# Substitutions at the interface of a minibinder and TusC

The target was TusC, a subunit of a bacterial sulfurtransferase complex: MGEKKVLINICKAPFGTTFYTEGLRAGVGASAGIDENIPTILFQSDGVFYCLKDVDRTDSLAYFQSFKGMETQLYAVKEDLDERSISEDELAADITVIPRQKAFELFQENDFNMDF

The starting binder had 93 residues: GRYDVVLWLLFQNEKGRINVQPLRGTYEDGRLRIDNVNEDEIESRLRRYRARARLTVKRDGRSFRDKLDVDGMSVEEVFDLVLDEVRAFAASQ

Computed backbone of the complex, before any changes:
């Protein structure tokens, strides 16, 4: 059913008027669209702050539960976490930590990306 | 020498929602400069929200990183704390 693989690349910090949901909603929308694209979610740079387990996840919990139900992969880049002094025990449980090299491979493995 | 400084301010409301404001700057000649900052806006957020910070200081491939508890601080106190940390790192070089 899914015709194309899309990488949802979330790079901007959760700052300003729009909470982090636009990237997550794009991921859910991609899987539910007419083309039924297959999303992978990548948190890079300041975007890794979305992965903290200490946040109120009420607005985002449904998106993460949808991703779990679809077996969507959620990645955070190790080097960006280290730069920001974020340890793996501070992360939500469904986040997989990957090295930067793996993130480059994800861009190559997907048909297109959407940056947030 | 010239040091690149990044300060991430993590502001958390009563519902646990986090906003993260990155502040970038430099340390040189004993002075810390933070780019494009509205100190009044940061002061307002420091008064309203629980606040934590992450600090990274870099020069020539070397780095210093720290987690800072800045809750209850004024913007001046936050920047003084950062300046002290950067000066200590610079002195250790």
């Amino acid at each position: 059913m899914g015709e194309k693989k899309v990488l949802i690349n979330i790079c901007k910090a959760p700052f300003g008027t729009t909470f982090y949901t636009e990237g997550l909603r794009a991921g859910v929308g991609a899987s539910a669209g007419i083309d039924e694209n297959i999303p992978t979610i990548l948190f890079q740079s300041d975007g890794v702050f979305y992965c903290l387990k200490d946040v109120d996840r009420t607005d985002s919990l449904a998106y993460f539960q949808s991703f779990k139900g679809m077996e969507t992969q959620l990645y955070a880049v190790k080097e960006d976490l280290d730069e920001r002094s974020i340890s793996e025990d501070e992360l939500a449980a469904d986040i997989t930590v990957i090295p930067r090299q793996k993130a480059f491979e994800l861009f190559q493995e997907n048909d297109f990306n959407m940056d947030f | 020498g010239r040091y690149d400084v990044v300060l991430w301010l993590l502001f958390q409301n009563e519902k646990g929602r986090i906003n993260v404001q990155p502040l970038r700057g430099t340390y040189e000649d004993g002075r810390l400069r933070i780019d494009n900052v509205n100190e009044d806006e940061i002061e307002s957020r420091l008064r309203r929200y629980r606040a934590r910070a992450r600090l990274t200081v870099k020069r020539d491939g070397r780095s210093f990183r720290d987690k800072l508890d800045v809750d209850g601080m004024s913007v001046e106190e936050v920047f003084d704390l950062v300046l002290d940390e950067v000066r200590a790192f610079a002195a250790s070089q």

The site on TusC combined a nonpolar patch (Ala13, Pro14, Phe15 and Phe49), an acidic loop (Asp54 to Asp59) and a largely acidic stretch from Asp82 to Glu90. The binder met it mainly with its strands.

All structures and changes in binding described here were computed, not measured. Each design was made from the best one so far, called the parent, and compared with it.

## The strands facing TusC

Gly16 to Asn, Arg45 to Thr and Lys67 to Glu, applied to the starting binder, yielded a much looser predicted binder. Gly16 had shared a backbone hydrogen bond with target Asp56, Arg45 had rested on target Phe15, and Lys67 had formed a salt bridge with target Glu90. No reliable pose emerged, though repulsion between the new glutamate and target Glu90 may have contributed.

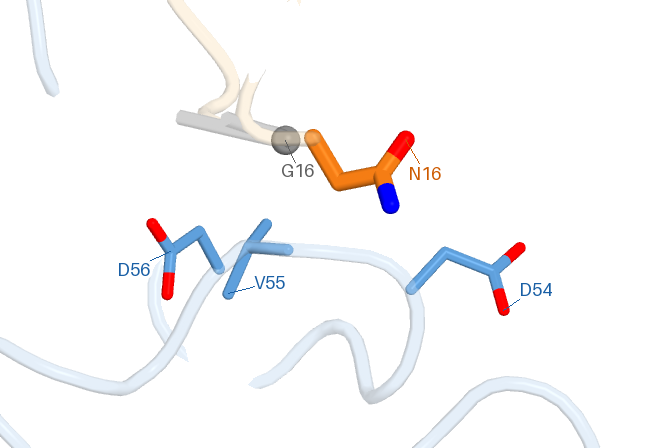
Gly16 to Asn on the parent's pose near target Asp54, Val55 and Asp56, with the old residue gray, the new one orange and the target blue. Only one of the repeated predictions is pictured each time, with dashes for its possible hydrogen bonds; a bond that most other predictions lack is treated as absent in the text.

Carrying Gln21 to Arg, Arg52 to Met and Arg54 to Ile, the binder formed a far weaker predicted interaction. Gln21 had lacked a steady contact, but Arg52 and Arg54 had paired with target Asp54 and Glu90, respectively. Nonpolar replacements cannot make such salt bridges, which may be why the design found no dependable placement.

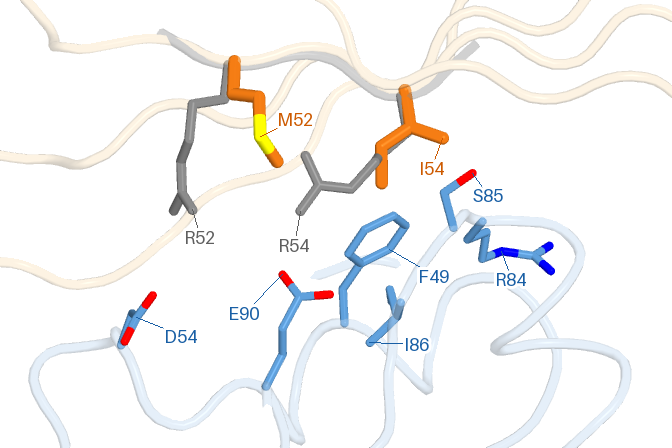
Arg54 to Ile and Arg52 to Met on the parent's pose, near target Asp54, Arg84 and Glu90.

With Arg17 to Gln, Val20 to Ser and Arg45 to Ala, predicted binding weakened sharply. The pose was uncertain, but the parent offered clues: Val20 had nestled against target Ala13, Pro14 and Phe49, probably a poor setting for polar serine. The charge that paired Arg17 with target Asp59 was also gone.

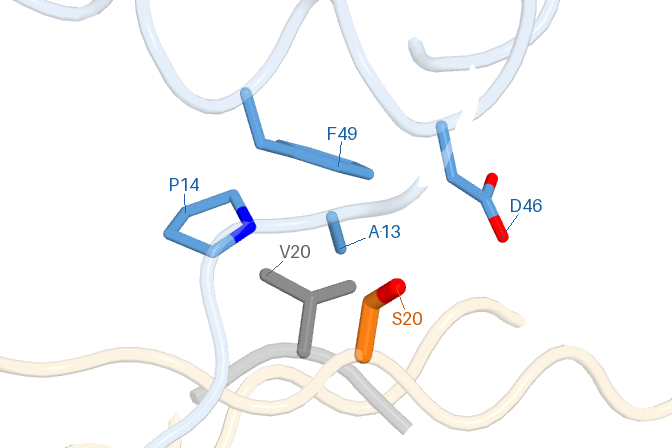
Val20 to Ser beside target Ala13, Pro14 and Phe49.

Consider Val20 to Ala with Gln21 to Asn, which greatly worsened predicted binding. Alanine still reached target Phe49 but lost target Ala13 and Pro14, while position 21 remained without a steady partner. Binder Gln12 and Arg52 also let go of target Asp54. A lone methyl group may have been too small for the patch.

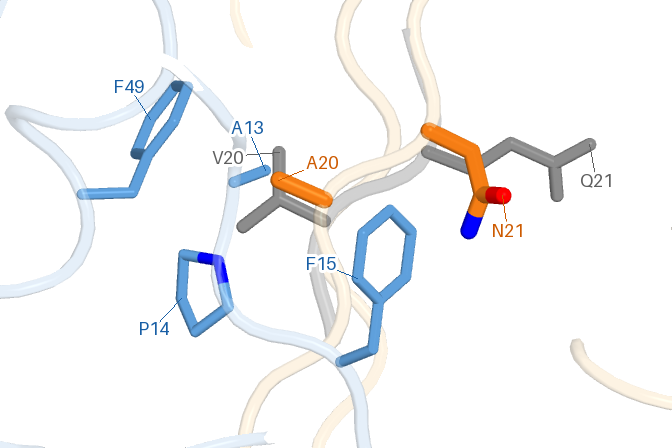
Val20 to Ala and Gln21 to Asn near target Ala13, Pro14, Phe15 and Phe49.

Arg17 to His, Val20 to Leu, Arg45 to Trp and Arg54 to Asp yielded a much looser predicted binder, with no trustworthy pose. Aspartate put a negative charge where Arg54 had paired with target Glu90, so the larger leucine at position 20 could not be judged separately.

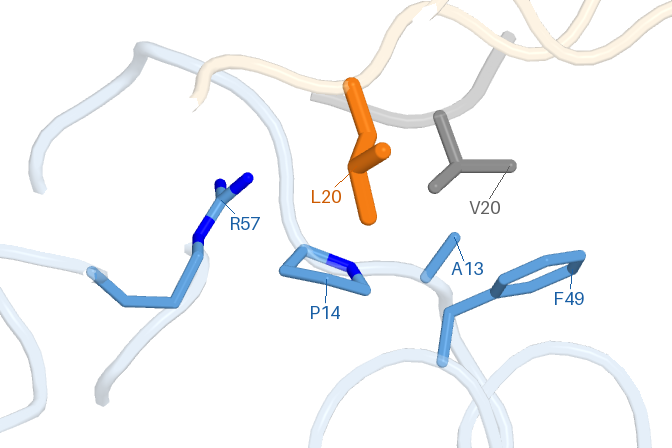
Val20 to Leu beside target Ala13, Pro14 and Phe49.

## The acidic loop and its neighbors

Carrying Arg17 to Leu and Arg65 to Lys, the binder formed a stronger predicted interaction than the parent, which was still the starting design. Position 17 gave up its salt bridge to target Asp59, settled against target Phe15 and Val55, and made backbone hydrogen bonds with target Asp54 and Asp56. Binder Asn13 and Ile18 picked up target Asp56, while Gln12 and Gly16 lost their bonds to the loop. Lys65 kept target Asp82 but lost target Glu83. The refitted loop contact plausibly drove the gain, although neither substitution was tested alone. Both passed into the new parent.

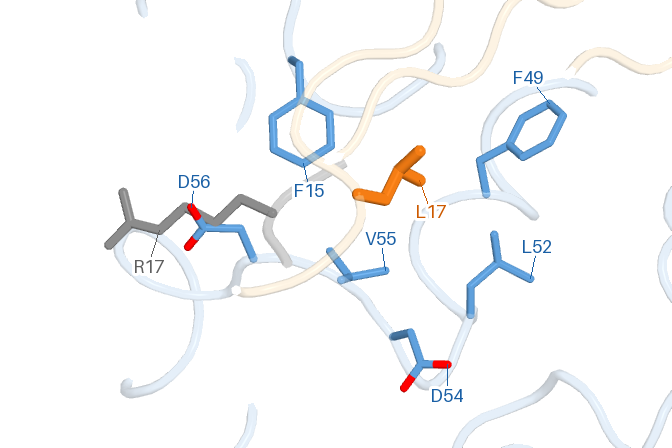
Arg17 to Leu near target Phe15, Asp54, Val55 and Asp56, with the old binder laid onto the new pose.

With Asn13 to Gly, Val20 to Ser, Pro22 to Lys and Lys67 to Glu, computed binding fell steeply, and the binder could not be placed with confidence. The design removed the side chain bonding Asn13 to target Asp56, made position 20 polar again, and reversed a charge facing target Glu90.

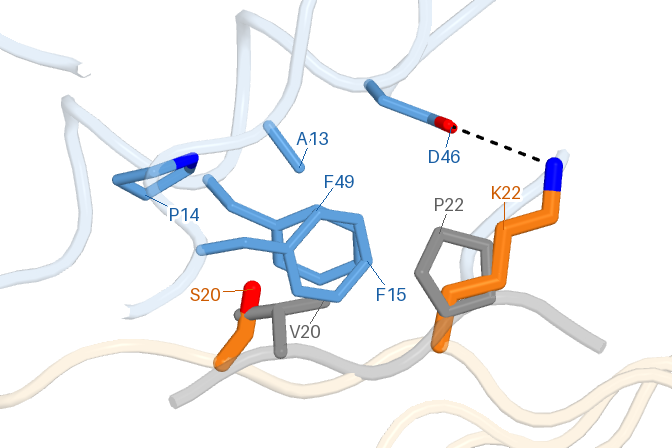
Val20 to Ser and Pro22 to Lys near target Ala13, Asp46 and Phe49.

Next came Gly16 to Ser with Leu17 to Ala, which worsened predicted binding. Both new residues only grazed the target. Leucine's packing and backbone bonds disappeared, and binder Asn13, Lys15 and Ile18 lost target Asp56, suggesting that leucine had helped seat the whole segment.

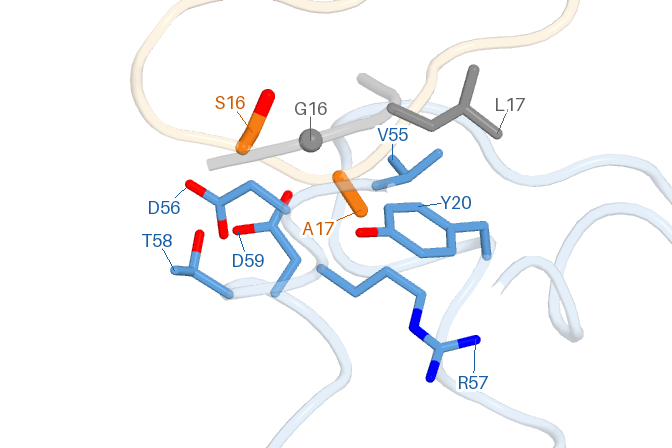
Leu17 to Ala and Gly16 to Ser near target Val55, Asp56 and Asp59, with the old binder laid onto the new pose.

Gly16 to Trp, Arg54 to Gln and Thr56 to Arg yielded a far looser binder in the prediction. Tryptophan gained packing against target Asp54 and Asp56, but glutamine lost Arg54's salt bridge to target Glu90 and its hydrogen bond to the backbone of target Ser85. Position 56 traded a hydrogen bond for packing at target Glu83. The new packing apparently could not offset the lost polar contacts.

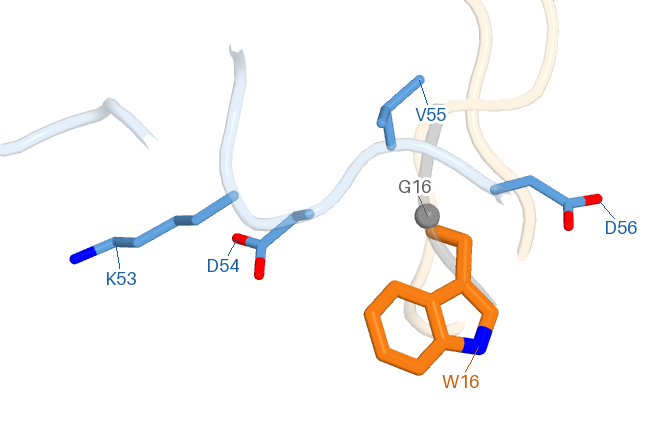
Gly16 to Trp beside target Asp54, Val55 and Asp56.

Carrying Lys15 to Met, Leu17 to Ile, Lys65 to Ala and Lys67 to Arg, the binder formed a much weaker modelled interaction. Arg67 added hydrogen bonds to target Ser85 and Ser87. However, Met15 left target Asp56, Ile17 lacked leucine's backbone bonds, and Ala65 only brushed target Asp82.

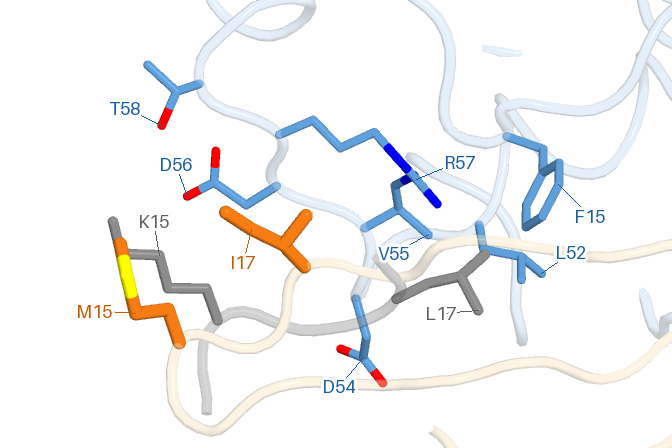
Leu17 to Ile and Lys15 to Met near target Phe15, Val55 and Asp56.

## Around target Glu90 and Phe49

With Lys15 to Met, Arg54 to Lys and Lys67 to Arg, predicted binding weakened greatly. The swaps facing target Glu90 preserved charge, so arginine's hydrogen-bonding geometry at position 54 may have mattered, or Lys15's contact with target Asp56. Without a credible pose, the cause stayed open.

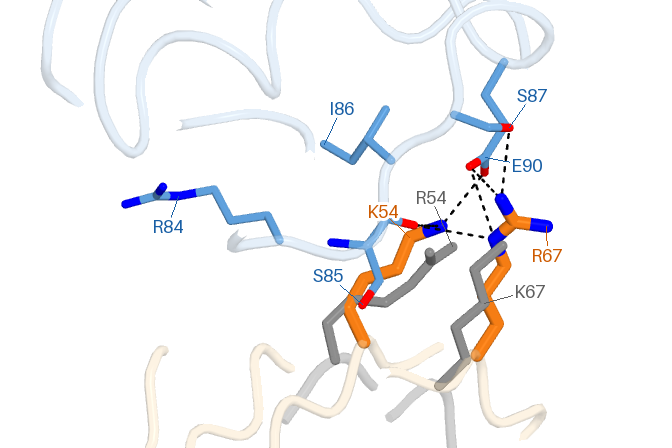
Arg54 to Lys and Lys67 to Arg near target Arg84, Ser85 and Glu90.

Consider Trp8 to Arg with Arg52 to Met, which made predicted binding much worse and left the pose unresolved. Arg52 was marginal in this parent, whereas Trp8 hydrogen-bonded to target Asp46 and lay against target Phe49, Glu83 and Arg84. Losing that broad ring seemed the likelier cause.

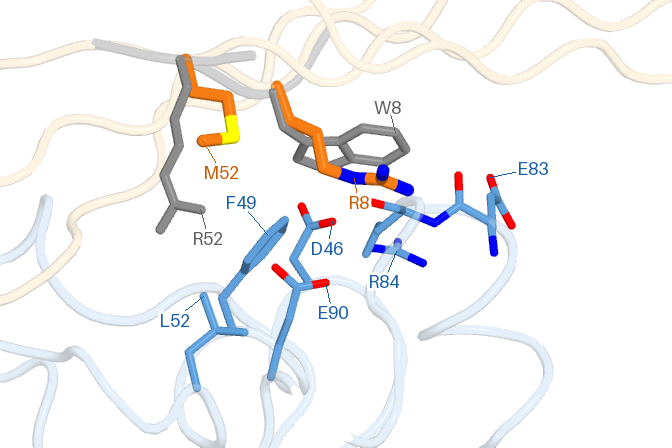
Trp8 to Arg and Arg52 to Met on the parent's pose, near target Asp46, Phe49 and Arg84.

Val20 to Ala and Lys65 to Gln yielded a much looser predicted binder. Ala20 kept target Phe49 but lost target Ala13. Gln65 kept the hydrogen bond to target Asp82 but no longer packed against it. These modest changes did not fully explain so large a drop.

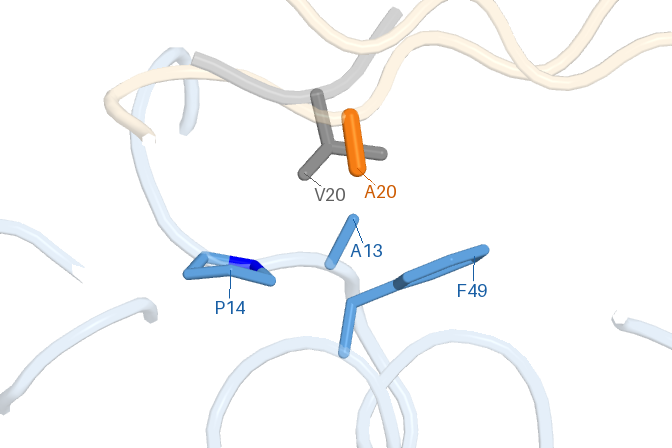
Val20 to Ala beside target Ala13, Pro14 and Phe49.

## Along the binder's second strand

Carrying Trp8 to Arg, Leu17 to Arg, Asn19 to Arg and Glu43 to Asp, the binder formed a far weaker predicted interaction. Arg8 and Arg17 made salt bridges to target Asp46 and Asp59, respectively, but Arg8 also sat near the like charge of target Arg84. The pose shifted and contacts with target Asp56 fell away. Arg19 scarcely reached the target, and position 43 stayed unengaged.

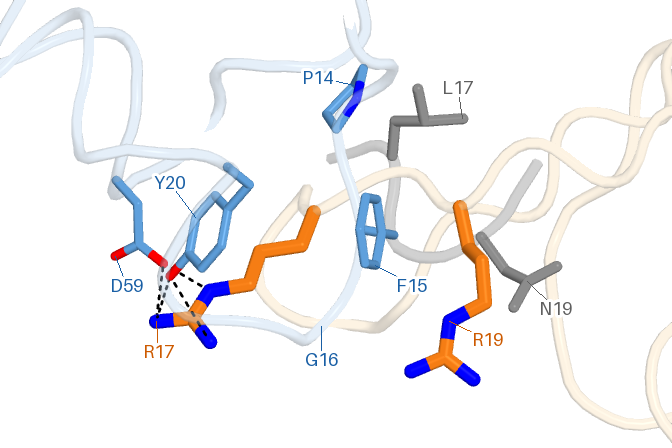
Leu17 to Arg and Asn19 to Arg near target Phe15 and Asp59, with the old binder laid onto the new pose.

With Gly16 to Val, Leu17 to Lys and Arg54 to Gln, expected binding dropped sharply, and no convincing pose formed. Lysine brought a charge to where leucine had met target Phe15 and Val55, and glutamine again removed a positive partner for target Glu90.

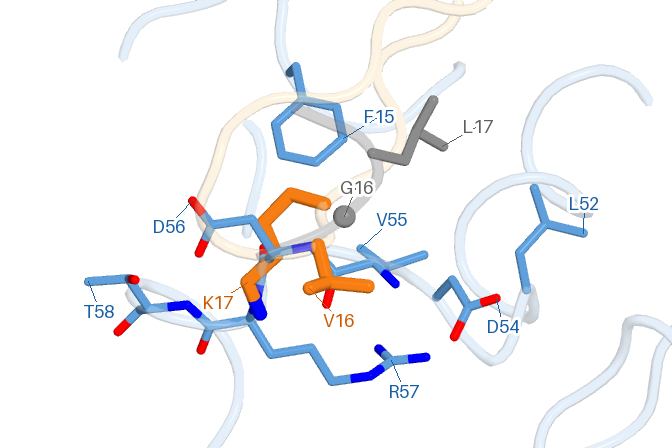
Leu17 to Lys and Gly16 to Val on the parent's pose, near target Phe15, Val55 and Asp56.

Take Leu17 to Tyr, Asn19 to His and Lys58 to Glu, which worsened predicted binding. Tyrosine bonded to target Asp59 in place of leucine's contacts, and histidine leaned on target Phe15. Binder Gln12 and Gly16 recovered their original loop bonds, suggesting a return toward the starting arrangement. Glu58 forfeited the salt bridge to target Glu83.

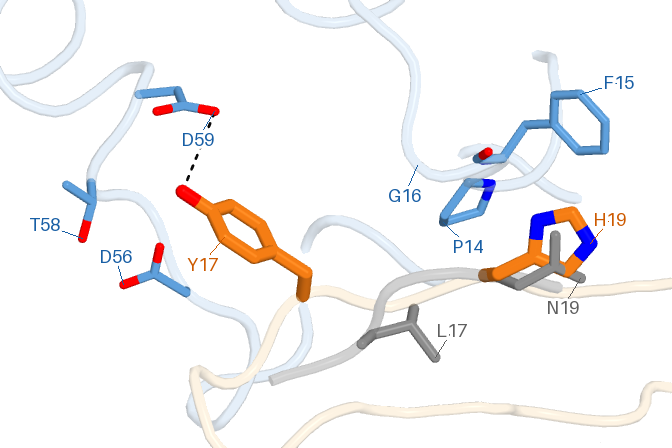
Leu17 to Tyr and Asn19 to His near target Phe15, Asp56 and Asp59, with the old binder laid onto the new pose.

Gln12 to Arg, Asn19 to Gln, Thr56 to Leu and Arg62 to Leu yielded a tighter predicted binder. Previously idle position 12 gained a salt bridge to target Asp54. Gln19, one carbon longer than asparagine, packed against target Phe15 and hydrogen-bonded to target Asp56. Leu56 replaced a hydrogen bond with packing at target Glu83, and position 62 still made no steady contact. Better reach toward the acidic loop may explain the gain. All four substitutions were carried forward.

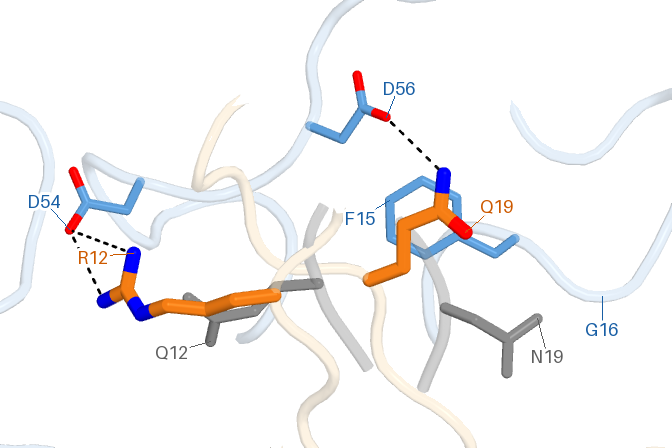
Asn19 to Gln and Gln12 to Arg near target Phe15, Asp54 and Asp56.

Carrying Val6 to Asn, Glu14 to Asp and Gln19 to Arg, the binder formed a stronger predicted interaction than its new parent. Arg19 kept target Phe15 and formed a salt bridge with target Asp56, although binder Asn13 lost its bond there. Positions 6 and 14 had no lasting target contact, making arginine the likeliest contributor. It had hardly engaged in the earlier, shifted design, so its value probably depended on its neighbors. This design became the parent.

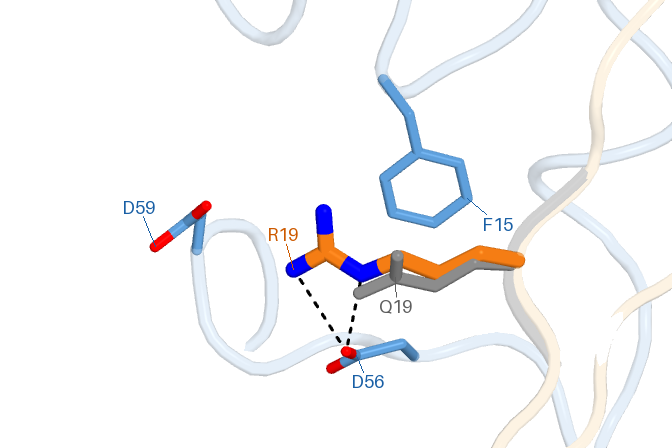
Gln19 to Arg beside target Phe15, Asp56 and Asp59.

With Leu17 to Ile and Arg19 to Asn, predicted binding weakened. Asparagine retained target Phe15 but lost the salt bridge to target Asp56. Ile17 took over the backbone bonds that binder Ile18 had by then been making with target Asp54 and Asp56, so those bonds merely moved along the strand.

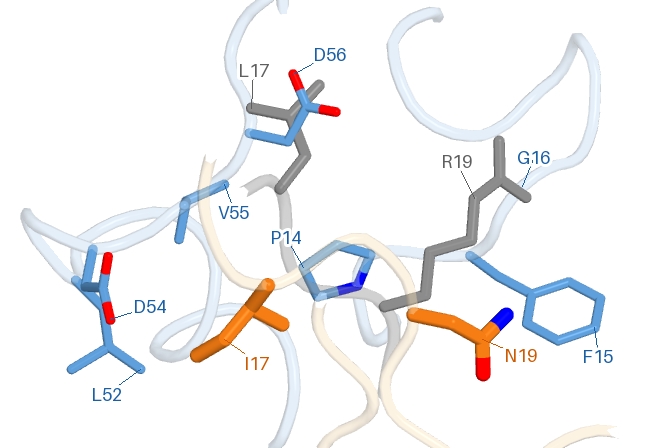
Leu17 to Ile and Arg19 to Asn near target Phe15, Asp54 and Asp56, with the old binder laid onto the new pose.

## The whole interface

The best design, predicted to bind far better than the start, was: GRYDVNLWLLFRNDKGLIRVQPLRGTYEDGRLRIDNVNEDEIESRLRRYRARARLLVKRDGLSFKDKLDVDGMSVEEVFDLVLDEVRAFAASQ

It carried Val6 to Asn, Gln12 to Arg, Glu14 to Asp, Arg17 to Leu, Asn19 to Arg, Thr56 to Leu, Arg62 to Leu and Arg65 to Lys.

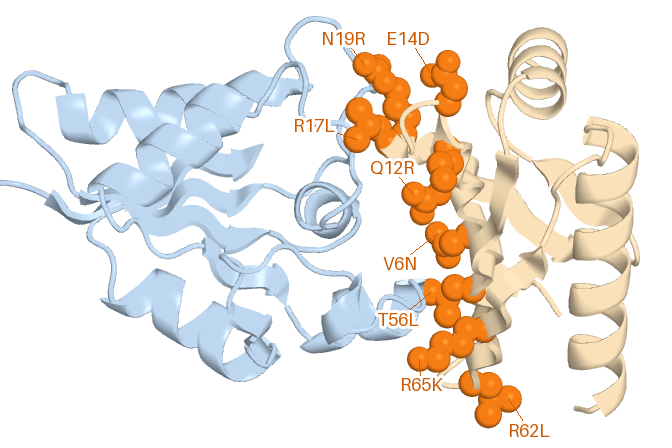
The final complex, with the target pale blue, the binder pale orange and side chains that differ from the start as orange spheres.

Substitutions always came in groups, so preferences at single positions remained inferences. At the target's acidic loop, the predictions favored binder arginines at 12 and 19 facing target Asp54 and Asp56, leucine at 17, and backbone pairing through Ile18. Over the nonpolar patch, they favored keeping binder Trp8 and Val20, alongside the untested Leu10. Along the other acidic stretch, they favored binder Arg54 facing target Glu90, supported by lysines at 58, 65 and 67, with leucine accepted at 56.

The predictions went against every design that replaced binder Trp8, Leu17, Val20 or Arg54, even with a similar residue, or that put an acid at 54, 58 or 67. Added salt bridges appeared to help only when the surrounding packing and backbone pairing survived.